# Side chains at the interface of a minibinder and ribonuclease P protein

A phenylalanine projects from a helix of the ribonuclease P protein component from Pseudomonadota, beside an exposed strand edge and a scattering of arginines and lysines. This surface is the target site for an 88-residue minibinder. All structures and outcomes here are computed predictions, not measurements.

Target sequence: MGTDNSFGKARRLLNAEDYSRVFDGAEARASHKHLLLLARTSTRPGHRLGLVIAKKNIRLAAQRNRIKRVAREVFRVLPDSEPSLDVILLARRGLDQLDNEALSTILRQQWQKLIGHASKLHQATEH

Starting binder, the first lead: SERLRQLEARKAELEAEMAAAGKVVMSLFNQLMEGRAAQGPAPPDTPDAIIITGPRLGAIYEEFLEAGDERMRIFDQLDDVMLQIQAQ

Structure prediction before any mutation:
């Protein structure tokens, strides 16, 4: 397991205001049975990730920590885009039932949907 | 043309629905944050996650997810209308 230093503060949503800004003006979404991604464009360099997890849905701390680590790793290696995105992963019931490979695969698939959605909106506003 | 006018009217309707849905999402998120604070002196949030605890806030979180899904449905309809306008 790598260190959390490879996913530093510049790559994370740090406080409730960061999260609130995304929820208030989300411009792109990707939905899956076990998770939802929301995104808003950002003027900061690089994409940022935040998570919201309810203990009711994912009761074991080890599972919540595993989900955070896998999501950070997948997100860390995603290609940059312009503009950068602030992204929130909202955990739904059952997310902890996925093993690491399945979780990584779904996150990459949902990321592609997210950036596709953001690209369509960007093209529409430019014309 | 009549078709473009109809599409623009539908776009405006969906934009209003989107704004209303956004207010619902924000209201539920604010309820979650206020409820977390009211649970007493909270430990610091983890640097990379908001953790929702307790049955009351858990239920609000489920409503919040449902509101987000509803806003997504409106967002998809708005995207479709905007593509149709662009094709005119």
């Amino acid at each position: 397991m790598g260190t959390d230093n490879s996913f530093g503060k510049a790559r994370r949503l740090l406080n409730a205001e960061d999260y609130s800004r995304v929820f208030d003006g989300a411009e792109a979404r990707a939905s899956h049975k076990h998770l939802l991604l929301l995104a808003r464009t950002s003027t900061r360099p690089g994409h940022r990730l935040g998570l919201v997890i309810a203990k009711k849905n994912i009761r074991l701390a080890a599972q919540r920590n595993r989900i955070k680590r896998v999501a950070r790793e997948v997100f860390r290696v995603l290609p940059d885009s312009e503009p950068s995105l602030d992204v929130i992963l909202l955990a739904r019931r059952g997310l902890d039932q996925l093993d690491n490979e399945a979780l990584s695969t779904i996150l990459r698939q949902q990321w592609q949907k997210l950036i596709g959605h953001a690209s369509k909106l960007h093209q529409a506003t430019e014309h | 043309s009549e078709r473009l006018r109809q599409l623009e009217a539908r776009k405006a309707e969906l934009e209003a629905e989107m704004a209303a849905a956004g207010k619902v999402v924000m209201s539920l998120f604010n309820q979650l944050m206020e409820g977390r604070a009211a649970q007493g002196p909270a430990p610091p949030d983890t640097p990379d996650a908001i953790i929702i605890t307790g049955p009351r806030l858990g239920a609000i979180y489920e409503e919040f997810l449902e509101a987000g899904d509803e806003r997504m449905r409106i967002f998809d309809q708005l995207d479709d209308v905007m593509l149709q306008i662009q094709a005119q």

## Trial 1: p.Asp76Glu

Is p.Asp76Glu predicted to bind more strongly or more weakly than the current lead? Neither: it is about on par, so the lead stays. At this position in the binder's second helix, neither acid makes steady contact with the target, which probably explains why extra length matters little.

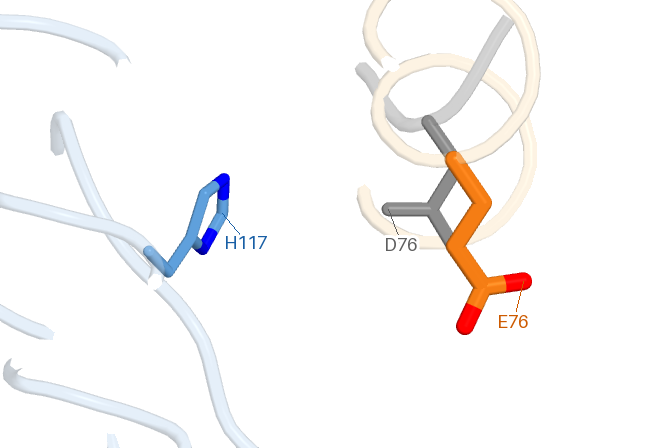
The p.Asp76Glu swap, with the old side chain in gray, the new one in orange and target His117 in blue. Here and below, any dashes link polar atoms that lie close in one sampled model; the discussion ignores those that don't recur across predictions.

## Trial 2: p.Ile52Ala

How does p.Ile52Ala change predicted affinity? It falls sharply. Ile52, on the binder's strand, rests against target Val52 and Ala54 while its backbone pairs with target Ile53 and Lys55. The alanine variant cannot be placed reliably, suggesting that the larger side chain helps seat the strand.

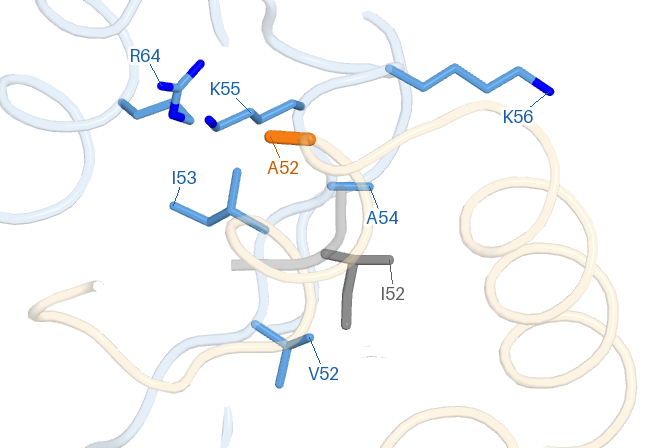
The p.Ile52Ala variant laid onto the earlier pose, near target Val52, Ile53, Ala54 and Lys55.

## Trial 3: p.Met26His

Would predicted binding suffer with p.Met26His? Yes, it would. Met26, in the binder's first helix, lies across target Ser20, Phe23 and Asp24. Histidine keeps only Asp24, and its new hydrogen bond there apparently cannot replace methionine's flexible, nonpolar coverage.

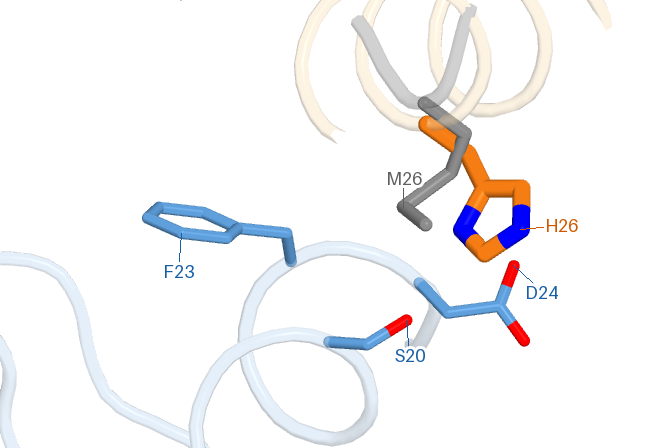
The p.Met26His swap beside target Ser20, Phe23 and Asp24.

## Trial 4: p.Arg73Asp

Is p.Arg73Asp a stronger or weaker binder? Much stronger, by prediction, and it becomes the current lead. Arg73, in the binder's second helix, has no steady partner, whereas aspartate forms a salt bridge with target Arg29. Replacing a like charge with an opposite one probably drives the gain. Elsewhere, binder Glu62 gains a bridge to target Lys56.

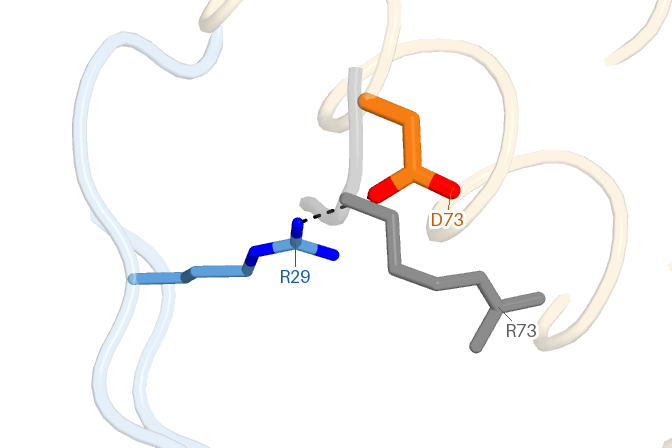
The p.Arg73Asp swap beside target Arg29.

## Trial 5: p.Ile50Leu

What does p.Ile50Leu do to predicted affinity? It drops steeply. On the binder's strand, both isomers touch target Tyr19 and Val52 and pair with the backbone of target Leu51 and Ile53, so the local contacts do not explain the loss. Isoleucine's branching near the backbone may suit a strand better.

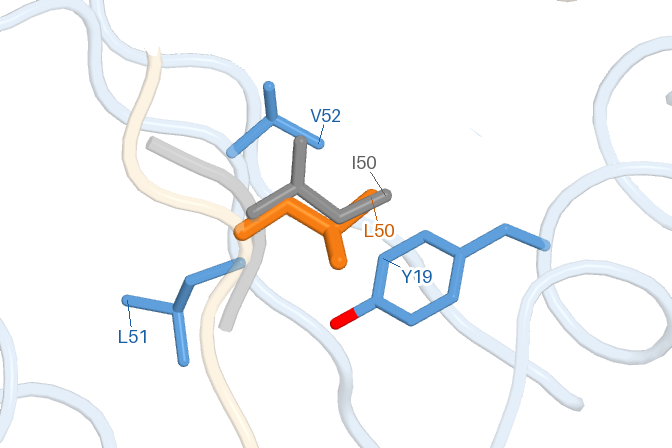
The p.Ile50Leu swap among target Tyr19, Leu51 and Val52.

## Trial 6: p.Ile50Asp

Would p.Ile50Asp hurt modelled binding? Yes, severely, and no dependable bound arrangement emerges. Aspartate favors strands poorly, and burying its charge where isoleucine meets target Tyr19 and Val52 is probably costly.

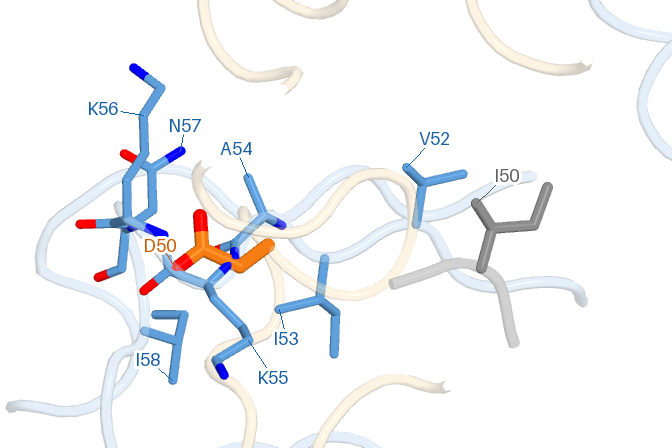
The p.Ile50Asp variant laid onto the earlier pose, with target Val52 through Ile58.

## Trial 7: p.Thr46Gln

Does p.Thr46Gln bind more or less strongly than the current lead? Less strongly, in the prediction. Thr46, in a binder loop, hydrogen-bonds to target Lys68, while glutamine finds no lasting partner. The short hydroxyl side chain may simply have the better reach for this spot.

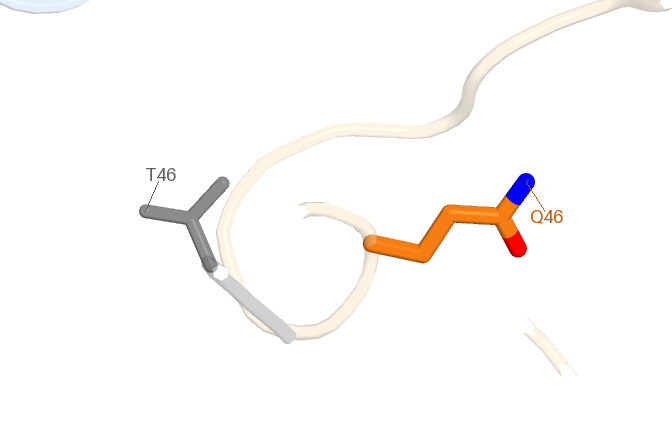
The p.Thr46Gln swap, with the old binder laid onto the new pose and no target residue near enough to draw.

## Trial 8: p.Tyr61Ala

How does predicted affinity respond to p.Tyr61Ala? It falls a long way. Tyr61 reaches from the binder's second helix to target Val52, Ala54 and Leu90. Alanine only grazes Ala54, presumably leaving this nonpolar patch poorly covered.

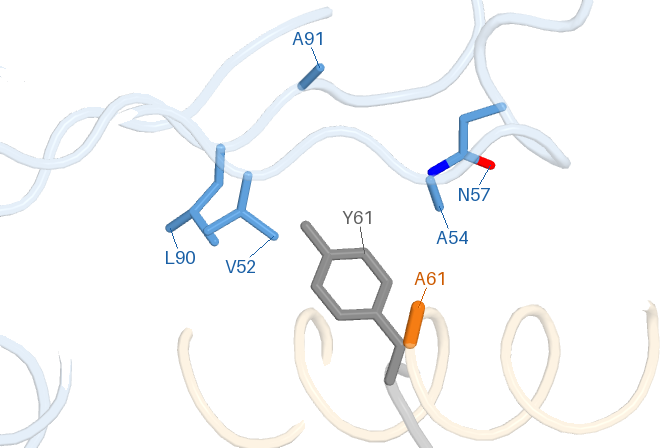
The p.Tyr61Ala swap near target Val52, Ala54 and Leu90.

## Trial 9: p.Ile51Asp

If p.Ile51Asp were made, would binding suffer? Yes, it is expected to. This binder strand position trades packing against target Lys55 for a salt bridge with target Lys68, and binder Glu62 loses its bridge to target Lys56. The new charge pair seemingly does not repay the loss of a strand-favoring side chain.

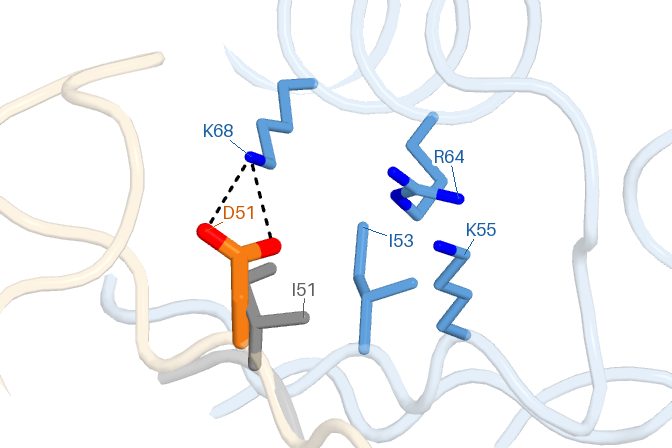
The p.Ile51Asp swap among target Ile53, Lys55, Arg64 and Lys68.

## Trial 10: p.Asp73His

Is p.Asp73His stronger or weaker than the current lead? Its computed binding is far weaker. Histidine makes no steady contact, and target Arg29 loses its bridges to both Asp73 and Asp69 of the binder. With arginine also faring poorly here, negative charge appears to be what counts.

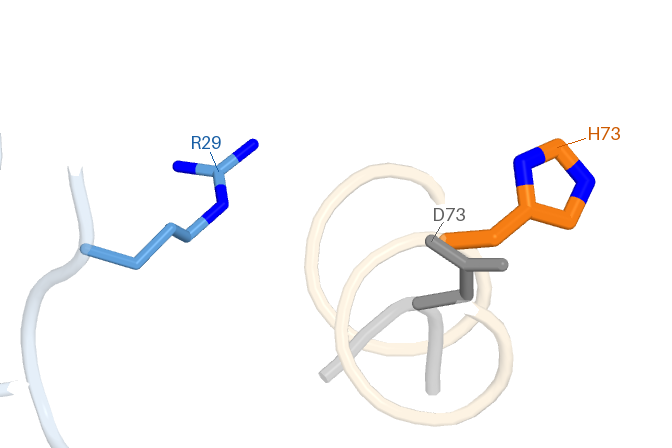
The p.Asp73His swap beside target Arg29.

## Trial 11: p.Ala49Trp

What happens to predicted affinity with p.Ala49Trp? It falls sharply. Ala49, on the binder's strand, touches target Lys68, and tryptophan adds target Leu51, Ile53 and Arg64. However, binder Arg71 loses its hold on target Gly25 and Ala26, so the bulky ring may disturb the wider fit.

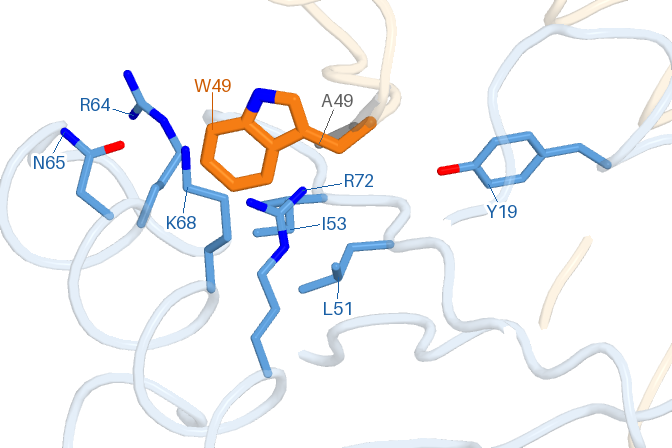
The p.Ala49Trp swap near target Leu51, Ile53, Arg64 and Lys68.

## Trial 12: p.Arg71Ser

Would p.Arg71Ser harm predicted binding? Yes, greatly. Arg71, in the binder's second helix, leans on target Gly25 and hydrogen-bonds to the backbone of target Ala26. Serine merely brushes target Arg29 and the binder shifts, suggesting that the long side chain acts as a brace.

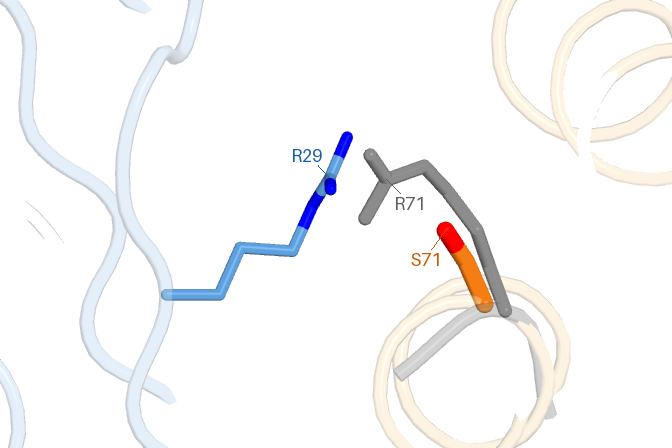
The p.Arg71Ser swap near target Arg29, with the old binder laid onto the new pose.

## Trial 13: p.Asp79Ile

Is p.Asp79Ile a stronger or weaker binder? Stronger, as modelled, and it becomes the current lead. Asp79, in the binder's second helix, touches only target Leu121, while isoleucine also reaches target Lys120 and Ala124. A nonpolar side chain likely suits this helix face, including the lysine's hydrocarbon stem.

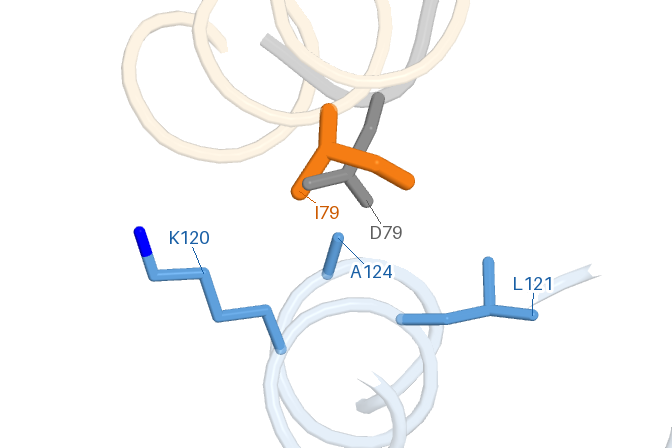
The p.Asp79Ile swap beside target Lys120, Leu121 and Ala124.

## Trial 14: p.Pro44Asp + p.Gly68Ile

How does p.Pro44Asp + p.Gly68Ile change predicted affinity? It rises, and both swaps join the current lead. Neither original residue has a steady target contact. In the binder's loop, Asp44 forms salt bridges with target Arg64 and Lys68. In its second helix, Ile68 nestles against nonpolar target Phe23, Leu36 and Leu38. Either swap could help, but neither is tested alone.

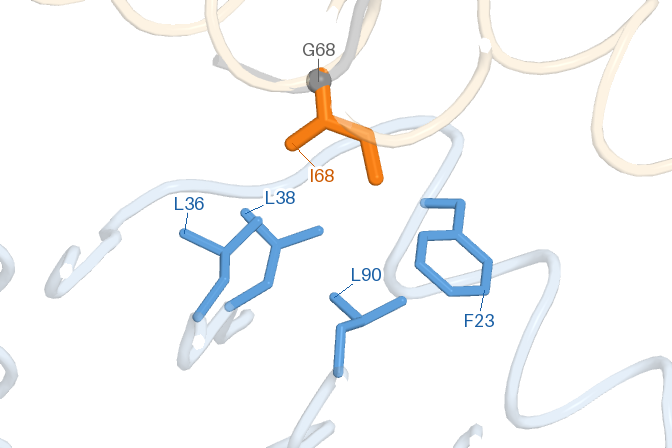
The p.Gly68Ile swap among target Phe23, Leu36, Leu38 and Leu90.

## Trial 15: p.Ile52Ser

Would binding suffer with p.Ile52Ser? Yes, the prediction says so. Serine preserves the backbone pairing with target Ile53 and Lys55 but gives up the packing against target Val52 and Ala54. As with alanine, missing nonpolar bulk is the likely cost.

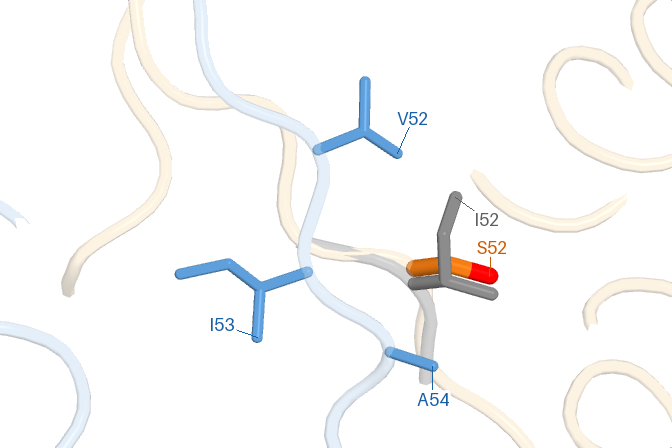
The p.Ile52Ser swap beside target Val52, Ile53 and Ala54.

## Trial 16: p.Asp48Gln

Is p.Asp48Gln stronger or weaker than the current lead? Predicted binding is about level, and the swap is not kept. Binder loop residue Asp48 forms salt bridges with target Arg12 and Arg72. Neutral glutamine lies against both and adds a hydrogen bond to the backbone of target Leu49, perhaps an even trade.

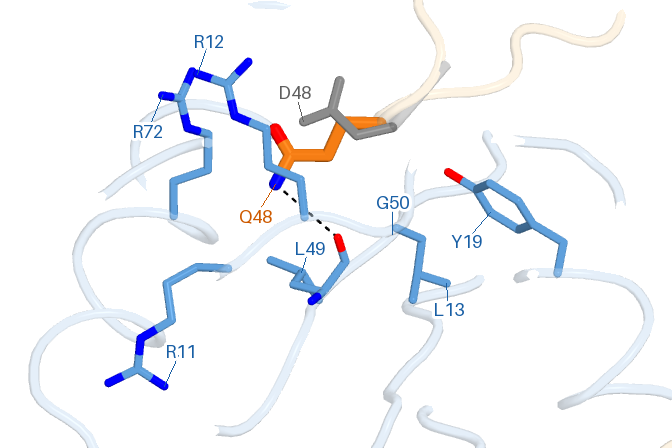
The p.Asp48Gln swap near target Arg12, Tyr19, Leu49 and Arg72.

## Trial 17: p.Phe64Leu + p.Asp76Glu

What does p.Phe64Leu + p.Asp76Glu do to predicted affinity? It holds steady, and the current lead stays. In the binder's second helix, Leu64 keeps target Phe23 but loses target Leu90. Glu76 keeps the bridge that Asp76 now makes to target Arg29 but drops a hydrogen bond to target His117. Both swaps may be mild, or their effects may cancel.

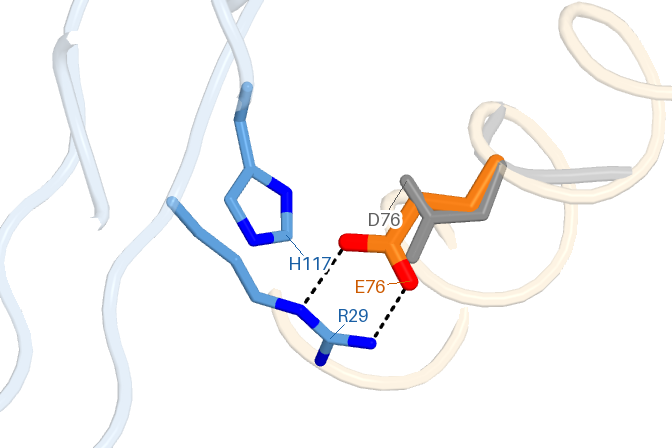
The p.Asp76Glu swap with target Arg29 and His117.

## Trial 18: p.Asp69Tyr

Would p.Asp69Tyr weaken modelled binding? No, it would stay about the same, so the current lead stands. Asp69, in the binder's second helix, forms salt bridges with target Arg29 and Arg92. Tyrosine instead rests on target Leu36 and Arg92 and hydrogen-bonds to the latter, which may compensate.

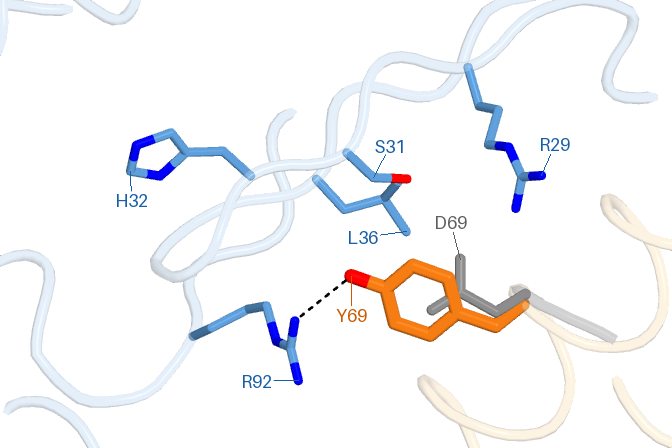
The p.Asp69Tyr swap near target Arg29, Leu36 and Arg92.

## What does this target want from a binder?

The best design carries p.Pro44Asp + p.Gly68Ile + p.Arg73Asp + p.Asp79Ile. It is predicted to bind far better than the start, with a confidently modelled interface.

Final sequence: SERLRQLEARKAELEAEMAAAGKVVMSLFNQLMEGRAAQGPAPDDTPDAIIITGPRLGAIYEEFLEAIDERMDIFDQLIDVMLQIQAQ

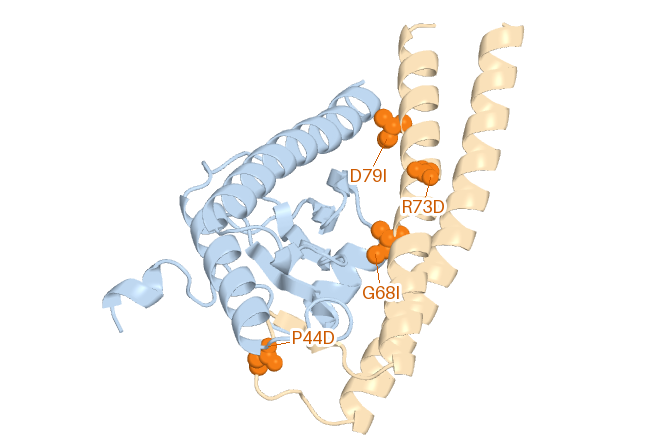
The final complex, with the target in pale blue, the binder in pale orange and side chains that differ from the start as orange spheres.

The predictions favor a binder strand paired with the target's exposed edge, with a small alanine at binder position 49 and isoleucines at 50, 51 and 52. Around it, they favor nonpolar coverage from binder Met26, Tyr61 and Ile79, and hydrogen bonds from binder Thr46 and Arg71.

They also favor an acid at binder position 73, facing target Arg29, while binder Asp44 and Ile68 are supported only as a pair. Not every salt bridge appears essential, since binder positions 48 and 69 tolerate neutral residues that make other contacts.

The predictions argue against shrinking binder residues 52, 61 or 71, placing aspartate at 50 or 51, or crowding 49 with tryptophan. At position 50, even leucine is a poor substitute.